Student: The target is an immunity protein Imm33 domain-containing protein from Pseudomonadota.

Target sequence: MPEKHYRIAAEDMVTLVSGWGAATATDRVTVEGRMIGYAYRERPMNGADSGWRFFAGDEDDAYMADASRHDFYAVNTIANYDPAILSILDSAIGSAFERDQTGPWREVSEPQN

Starting antibody Fv, numbered sequentially along each chain: VH: QVQLKQSGPGLVAPSQSLSITCTVSGFSLANYSTSWVRQPPGKGLEWLGVISRFGLKAYNSALKSRLTISKDNSKSQVFLKMNSLQSEDTARYYCASWPYYSWDTDYWGQGTSVTVSA VL: DVLMTQSPLSLPVSLGDQASISCRSSQSLVNSDGDNFLEWYLQKPGQSPKLLIYKGSERASGVPNRFSGSGSGTDFTLKISRVEAEDLGVYYCFQSVSSNSTFGGGTKLEIK

Co-folded model of the target and the binder:
Amino acid sequence: MPEKHYRIAAEDMVTLVSGWGAATATDRVTVEGRMIGYAYRERPMNGADSGWRFFAGDEDDAYMADASRHDFYAVNTIANYDPAILSILDSAIGSAFERDQTGPWREVSEPQN
Amino acid sequence: QVQLKQSGPGLVAPSQSLSITCTVSGFSLANYSTSWVRQPPGKGLEWLGVISRFGLKAYNSALKSRLTISKDNSKSQVFLKMNSLQSEDTARYYCASWPYYSWDTDYWGQGTSVTVSA
Amino acid sequence: DVLMTQSPLSLPVSLGDQASISCRSSQSLVNSDGDNFLEWYLQKPGQSPKLLIYKGSERASGVPNRFSGSGSGTDFTLKISRVEAEDLGVYYCFQSVSSNSTFGGGTKLEIK
Repeated sequence: MPEKHYRIAAEDMVTLVSGWGAATATDRVTVEGRMIGYAYRERPMNGADSGWRFFAGDEDDAYMADASRHDFYAVNTIANYDPAILSILDSAIGSAFERDQTGPWREVSEPQN
Repeated sequence: QVQLKQSGPGLVAPSQSLSITCTVSGFSLANYSTSWVRQPPGKGLEWLGVISRFGLKAYNSALKSRLTISKDNSKSQVFLKMNSLQSEDTARYYCASWPYYSWDTDYWGQGTSVTVSA
Repeated sequence: DVLMTQSPLSLPVSLGDQASISCRSSQSLVNSDGDNFLEWYLQKPGQSPKLLIYKGSERASGVPNRFSGSGSGTDFTLKISRVEAEDLGVYYCFQSVSSNSTFGGGTKLEIK
């Protein structure tokens, strides 16, 4: 079983947003503490899933295929890691965004399959 | 063409384990989620669990302790393992997949019959 | 757990009849976006299930417009305006509002 050392302890979380359910993020965000540079919203697995998927932006195909590098988190948890997501959360399913380190979000074309 | 083809044992002894493979073609498991559903003879459908395109899982809460769903994207295969089978686990077992980008389409395997018998 | 109750259990019809099938859930199937996480499936004899309706009311790809879904929250209805022979089989509602998804018990549509 993988053991992860999360950058933010659960007791240090604050409420930044509510009512969004869960999203996925990679370990680059929650373990390595890197900013979110790429995000998109896809079909949810179920009603508890917001459909949001958050990435640092440099995850290659092998990293993406490794299930141990992904997890579900409350959307509020991911917002604690990177509050920049708050400005894009209510975007429609099919929306995708990227940003440089300190820059604003830029809406991009959704990835092709 | 999208296809899901299932293979597995037809007969399993009580208390043994079941392993079923769902082999997919016409799409990448990196872009599709897959669920498992069973149907006892003459009875209705029972959802067993799901594995997301990223490998994240959820299970039927009543069966969770006996179920494992896994996949290997490079082999285009999704796996169901169920431990400690009893006669009530006799059923047709289905896999079904859907894309991350569409609500209006899903694809089902043909199902495979499993009988739990001494 | 979300309990899904279908009625009737068996629905005998003549070809060309309108058919109506009910599904009731023990909890609301609406998520925070306002979407109903309710699907309808048809399983024809000897076949795998096939998606008919998603989000309570949206027809899946290739499903004829004689099928319609309605309802929200806890009460849902599937209607077939003119039953054809290819519509015979067992209809299931299915909820995925939570991480523990469940099917209804099924409604068999058959010729009287």

Tutor: All the structures and outcomes here are computational predictions about the binding interface, not measurements.

Student: VL Asp33, in CDR-L1, forms a salt bridge with target Arg41. What is the expected outcome of D33Q?

Tutor: Binding is predicted to stay about the same. Gln33 hydrogen-bonds to the backbone of target Gly19 and rests on Trp20. VL Asp35 takes over the salt bridge and VL Asn31 gains a bond to target Gly47's backbone, which may offset the loss. The starting design remains the reference.

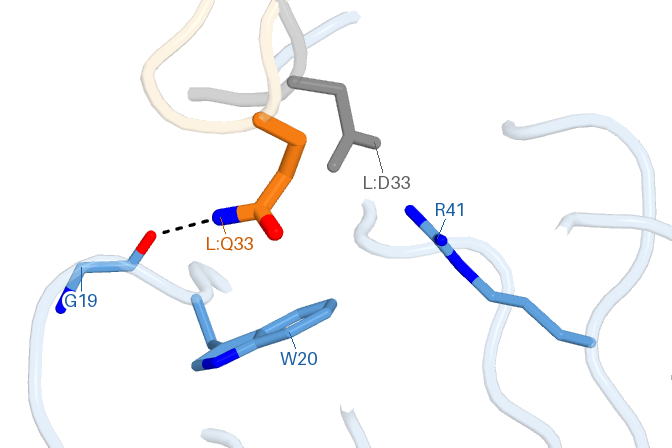
VL D33Q near target Gly19, Trp20 and Arg41, with the old side chain gray, the new one orange and the target blue. Throughout, dashed lines are the polar contacts of just the one model drawn; the text goes by what most predictions agree on, which may be fewer bonds.

Student: VH Arg53, in CDR-H2, hydrogen-bonds to target Tyr40 and pairs with Glu42. What should R53M do to binding?

Tutor: It is expected to diminish it greatly. Methionine lies against both residues but supplies neither polar bond, which likely explains the drop. Despite some new packing elsewhere, contacts with target Arg43, Met45 and Asp71 also go.

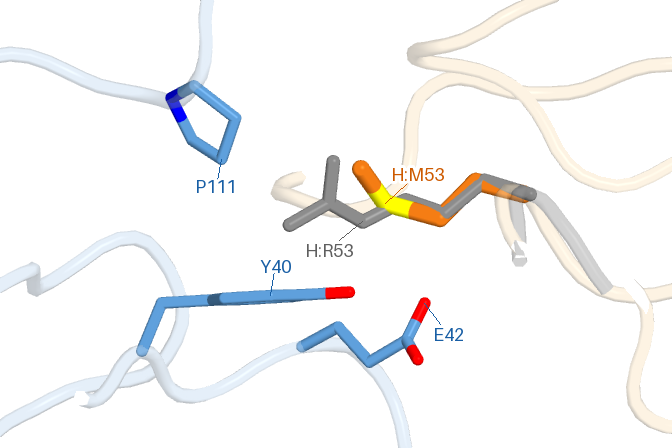
VH R53M with target Tyr40, Glu42 and Pro111, the old binder laid onto the new pose.

Student: VH Trp98, in CDR-H3, lies against target Arg43. True or false: the W98Y candidate and the reference bind about equally?

Tutor: True, as modelled. Tyrosine makes the same contact, so the larger ring seems dispensable.

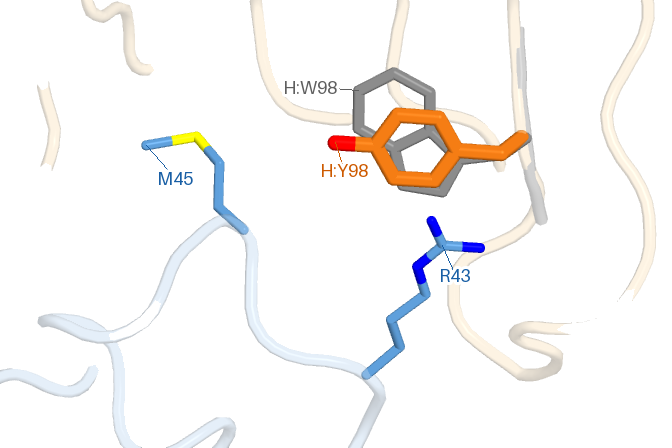
VH W98Y with target Arg43 and Met45.

Student: Back to VH Arg53, the partner of target Tyr40 and Glu42. Is R53H affinity-enhancing, reducing or neutral?

Tutor: Strongly affinity-reducing, by prediction. Histidine hydrogen-bonds to Glu42, but the salt bridge and Tyr40 bond disappear, as does VH Val50's contact with target Met45. Taken with methionine, this suggests the site needs arginine's reach and positive charge.

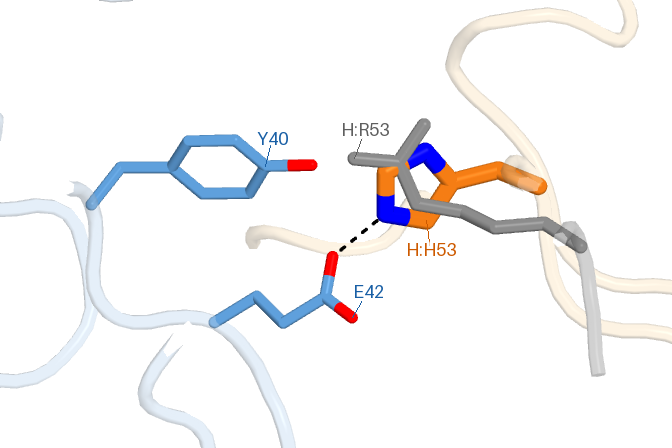
VH R53H with target Tyr40 and Glu42.

Student: VH Tyr100, in CDR-H3, leans on target Glu42, bonds backbone to backbone with Arg43, and hydrogen-bonds to Pro111's backbone. What is the likely outcome of Y100T?

Tutor: Binding is predicted to improve. Threonine gives up Pro111, keeps the other contacts and adds a hydrogen bond to Glu42. Its short side chain seems to put a hydroxyl where the carboxylate can use it. This candidate becomes the reference.

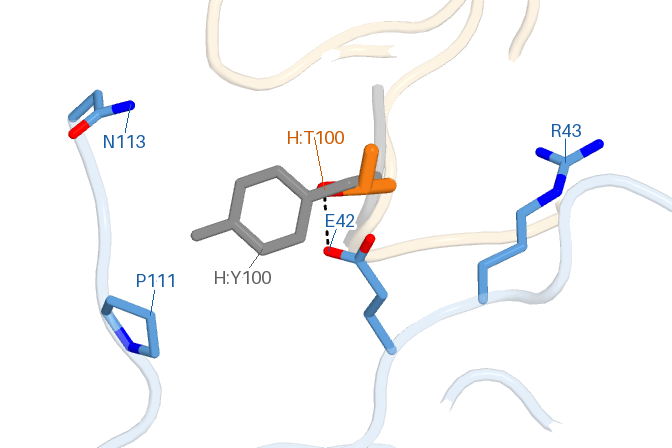
VH Y100T with target Glu42, Arg43, Pro111 and Asn113.

Student: VL Val97, in CDR-L3, makes backbone hydrogen bonds with target Gly47 and Ala48. What effect should V97I have?

Tutor: Essentially none is expected. The bonds persist, and since they run between main chains, an extra side-chain carbon presumably matters little.

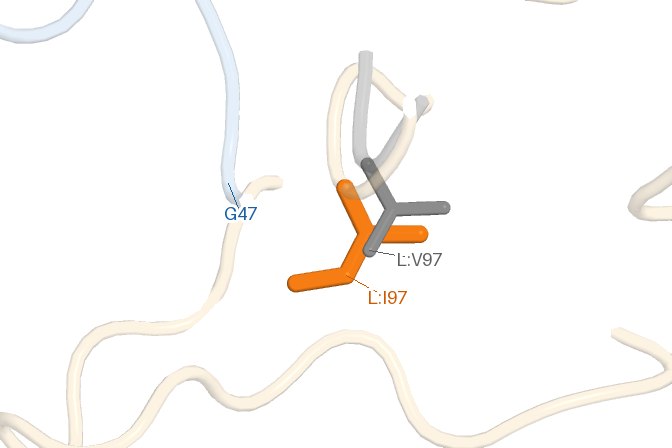
VL V97I with target Gly47.

Student: VL Glu58, in CDR-L2, has no lasting contact with the target. Is it true that E58D binds about as well as the reference?

Tutor: True, according to the prediction. Aspartate keeps the charge and likewise finds no partner on the target.

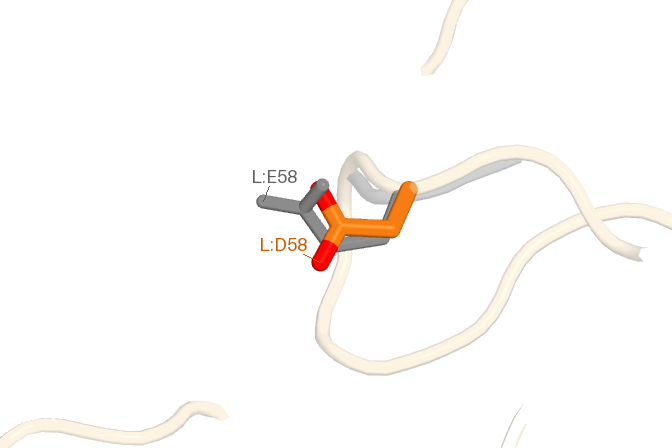
VL E58D, with no target residue near enough to draw.

Student: VH Ser33, in CDR-H1, also lacks a consistent target contact. How would you categorise S33D?

Tutor: Affinity-enhancing, in the model. Asp33 forms a salt bridge with target Arg43, and VH Pro99's backbone gains a hydrogen bond to it. That arginine loses its bridge to VL Glu39 and most of its contact with VH Trp98, but the new partners apparently suit it better. The reference now carries VH S33D+Y100T.

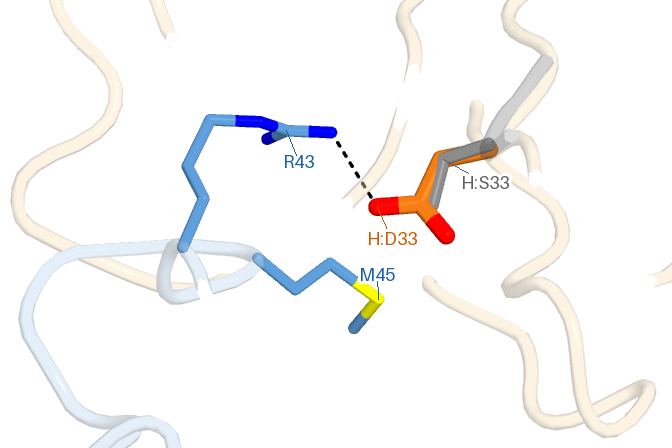
VH S33D with target Arg43 and Met45.

Student: VH Trp98 now only grazes target Arg43. What outcome is expected for W98R?

Tutor: Modelled binding stays much as it is. Arg98 lies against Arg43 and hydrogen-bonds to it through the backbone, but also brings like charges together. These effects may cancel.

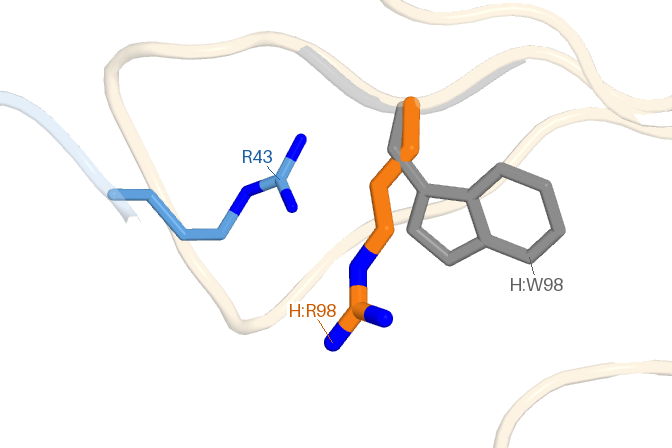
VH W98R with target Arg43.

Student: VH Ser52, in CDR-H2, just brushes target Met45. Briefly, what should S52D do?

Tutor: It is expected to make little difference. Aspartate skims target Met45 and Phe72, neither of which offers a charge to pair with. VH Phe54 picks up target Thr24, without evident benefit.

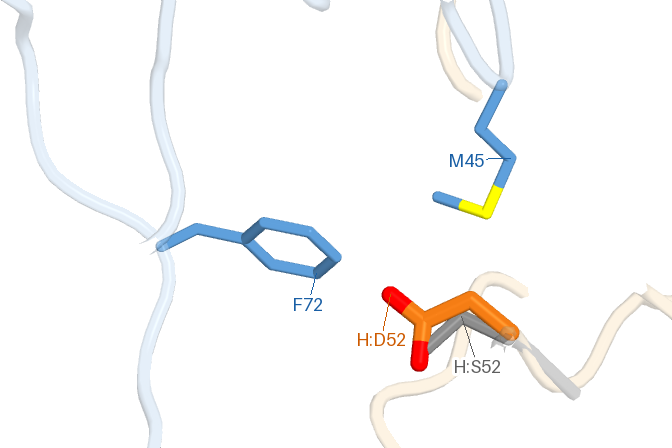
VH S52D with target Met45 and Phe72.

Student: VL Ser99, in CDR-L3, makes glancing contact with target Asn46. Suppose I claim that S99T and the reference bind about equally.

Tutor: The prediction agrees. Threonine only skirts target Asn46 and Ala48, probably too lightly to matter.

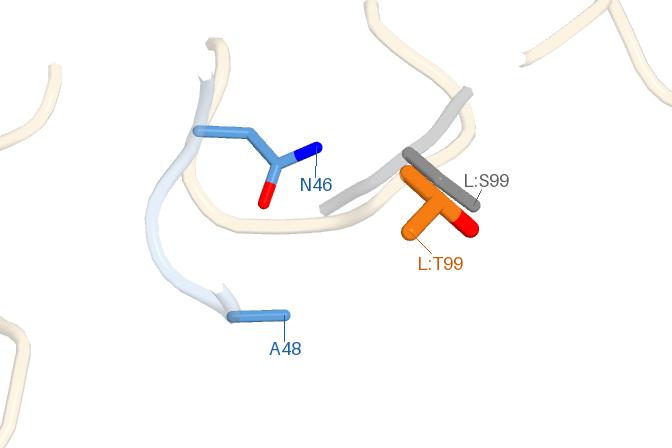
VL S99T with target Asn46 and Ala48.

Student: VH Ser102, in CDR-H3, hydrogen-bonds to target Arg43 through its backbone. Which category does S102T fall into?

Tutor: Affinity-neutral, as computed. Threonine preserves that main-chain bond. VH Tyr101 gains a hydrogen bond to target Asn113, but it brings no clear advantage.

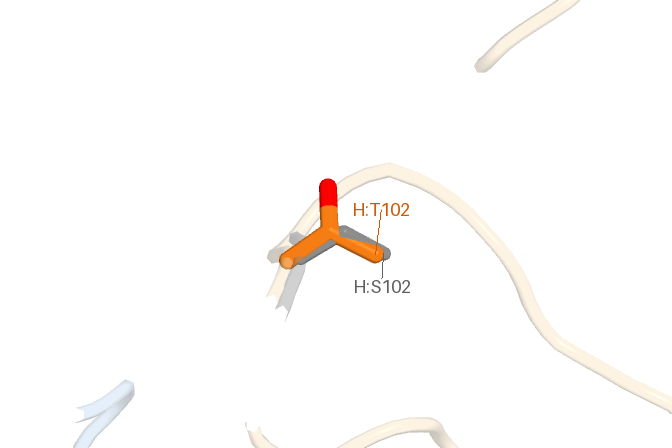
VH S102T, with no target residue near enough to draw.

Student: VL Ser32, in CDR-L1, hydrogen-bonds to the backbone of target Gly19. What do you expect from S32I?

Tutor: Little change in binding is predicted. Isoleucine trades the bond for packing against target Gly19 and Trp20, seemingly an even exchange.

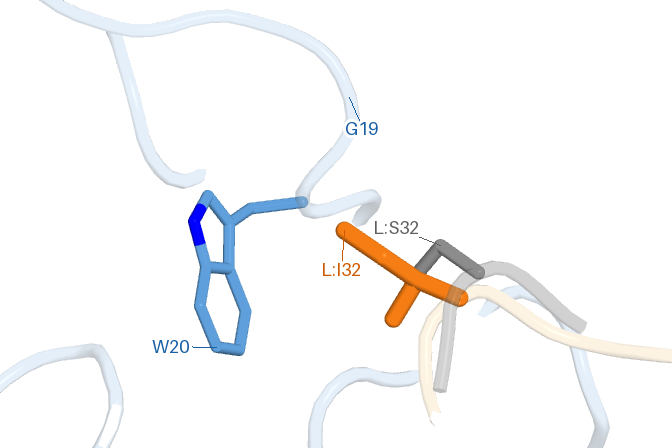
VL S32I with target Gly19 and Trp20.

Student: VH Phe54, in CDR-H2, nestles against target Arg53, Phe55, Met64 and His70. What is the expected effect of F54K?

Tutor: Predicted binding falls sharply. Lysine makes only faint contact with target Tyr40, Met64 and Ala67, and VH Thr100 loses its bond to target Glu42. A flexible, charged chain probably cannot replace a ring in this partly hydrophobic patch, particularly near an arginine.

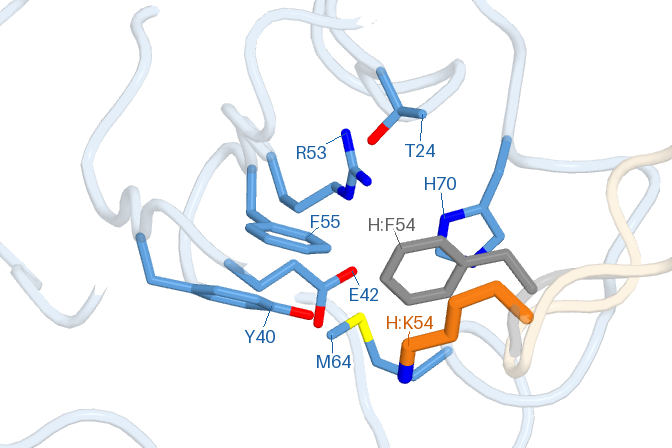
VH F54K with target Thr24, Tyr40, Glu42, Arg53, Phe55, Met64 and His70.

Student: VH Thr100 hydrogen-bonds to target Glu42 and to Arg43's backbone. True or false: T100E roughly matches the reference?

Tutor: False; it is predicted to bind far worse. Both bonds vanish, and glutamate sits near target Glu42 and Glu110. Repulsion among the acids is the likely cause.

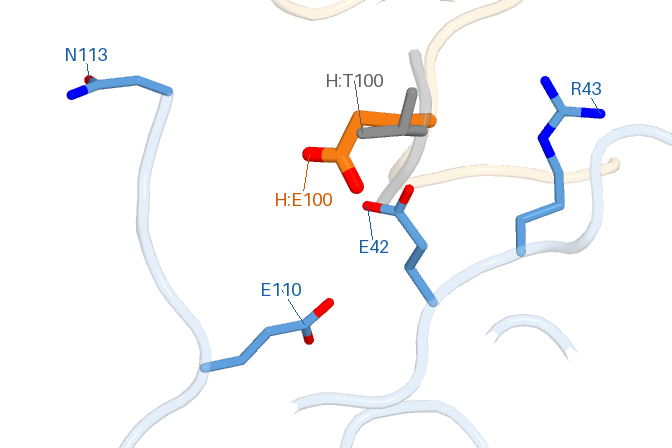
VH T100E with target Glu42, Arg43, Glu110 and Asn113.

Student: Staying with VH Thr100 and its bonds to target Glu42 and Arg43, how would you classify T100P?

Tutor: Markedly affinity-reducing, in the prediction. Proline keeps the Arg43 backbone bond and touches Glu42, but cannot donate a hydrogen bond. New packing by VH Trp98 on target Arg43 and VH Trp103 on target Ile93 doesn't compensate. Tyrosine also lacked the Glu42 bond, so proline's rigid ring may additionally strain the loop.

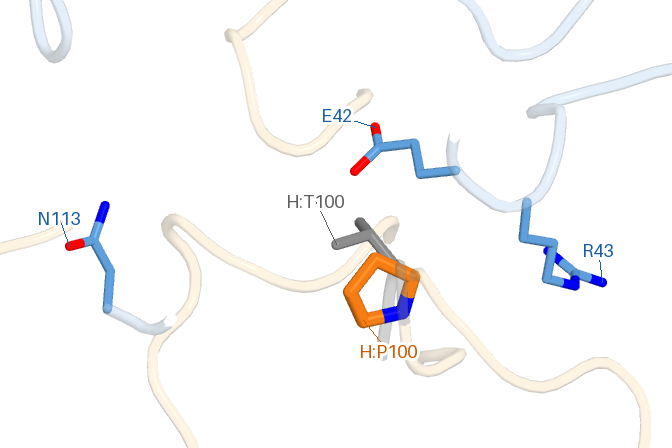
VH T100P with target Glu42, Arg43 and Asn113.

Student: VH Leu56, in CDR-H2, sits against target His70, Asp71 and Phe72. What is the likely outcome of L56F?

Tutor: Binding is predicted to be much weaker. Phenylalanine keeps Asp71 and Phe72 but loses His70. Neighbouring VH Phe54 leaves target Phe55 and Met64 and contacts Thr24, suggesting that the added bulk dislodges it. Farther off, VL Asn31 loses target Gly47, while VH Trp98 gains a backbone bond to target Arg43.

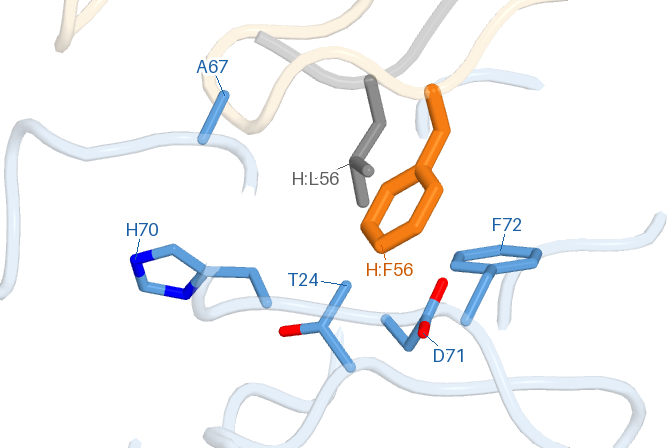
VH L56F with target Thr24, Ala67, His70, Asp71 and Phe72.

Student: Which design comes out best overall?

Tutor: The one with VH S33D+Y100T, the only edits carried forward. It is predicted to bind far better than the starting design, with a confidently modelled interface.

Final sequence: VH: QVQLKQSGPGLVAPSQSLSITCTVSGFSLANYDTSWVRQPPGKGLEWLGVISRFGLKAYNSALKSRLTISKDNSKSQVFLKMNSLQSEDTARYYCASWPTYSWDTDYWGQGTSVTVSA VL: DVLMTQSPLSLPVSLGDQASISCRSSQSLVNSDGDNFLEWYLQKPGQSPKLLIYKGSERASGVPNRFSGSGSGTDFTLKISRVEAEDLGVYYCFQSVSSNSTFGGGTKLEIK

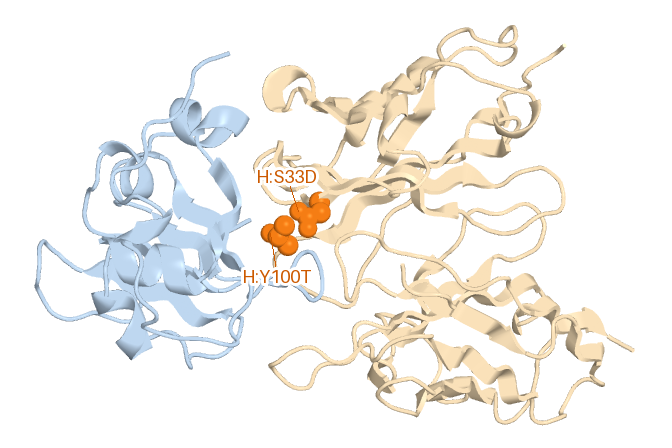
The final complex, with the target pale blue, the binder pale orange and the changed side chains as orange spheres.

Student: So what does this target want from a binder?

Tutor: The predictions favor complementary polar partners for target Tyr40, Glu42 and Arg43. That means arginine at VH 53, a small hydrogen-bond donor like threonine at VH 100, and aspartate at VH 33, alongside CDR-H3's backbone bonds to Arg43. They also favor an aromatic ring at VH 54 against target Phe55, Met64 and His70, with the more compact leucine at VH 56 beside it.

Target residues 44 to 48 are held by VH Val50 and Trp103 and VL Asn31, Phe37, Ser96 and Val97. Of these, only VL 97 is varied, so the others' importance is untested. The edits at VH 52, 98 and 102 and VL 32, 33, 58, 97 and 99 are tolerated without predicted gain, even when they add contacts.

The predictions argue against giving up the arginine at VH 53, putting lysine at VH 54, enlarging VH 56 to phenylalanine, or placing an acid or proline at VH 100.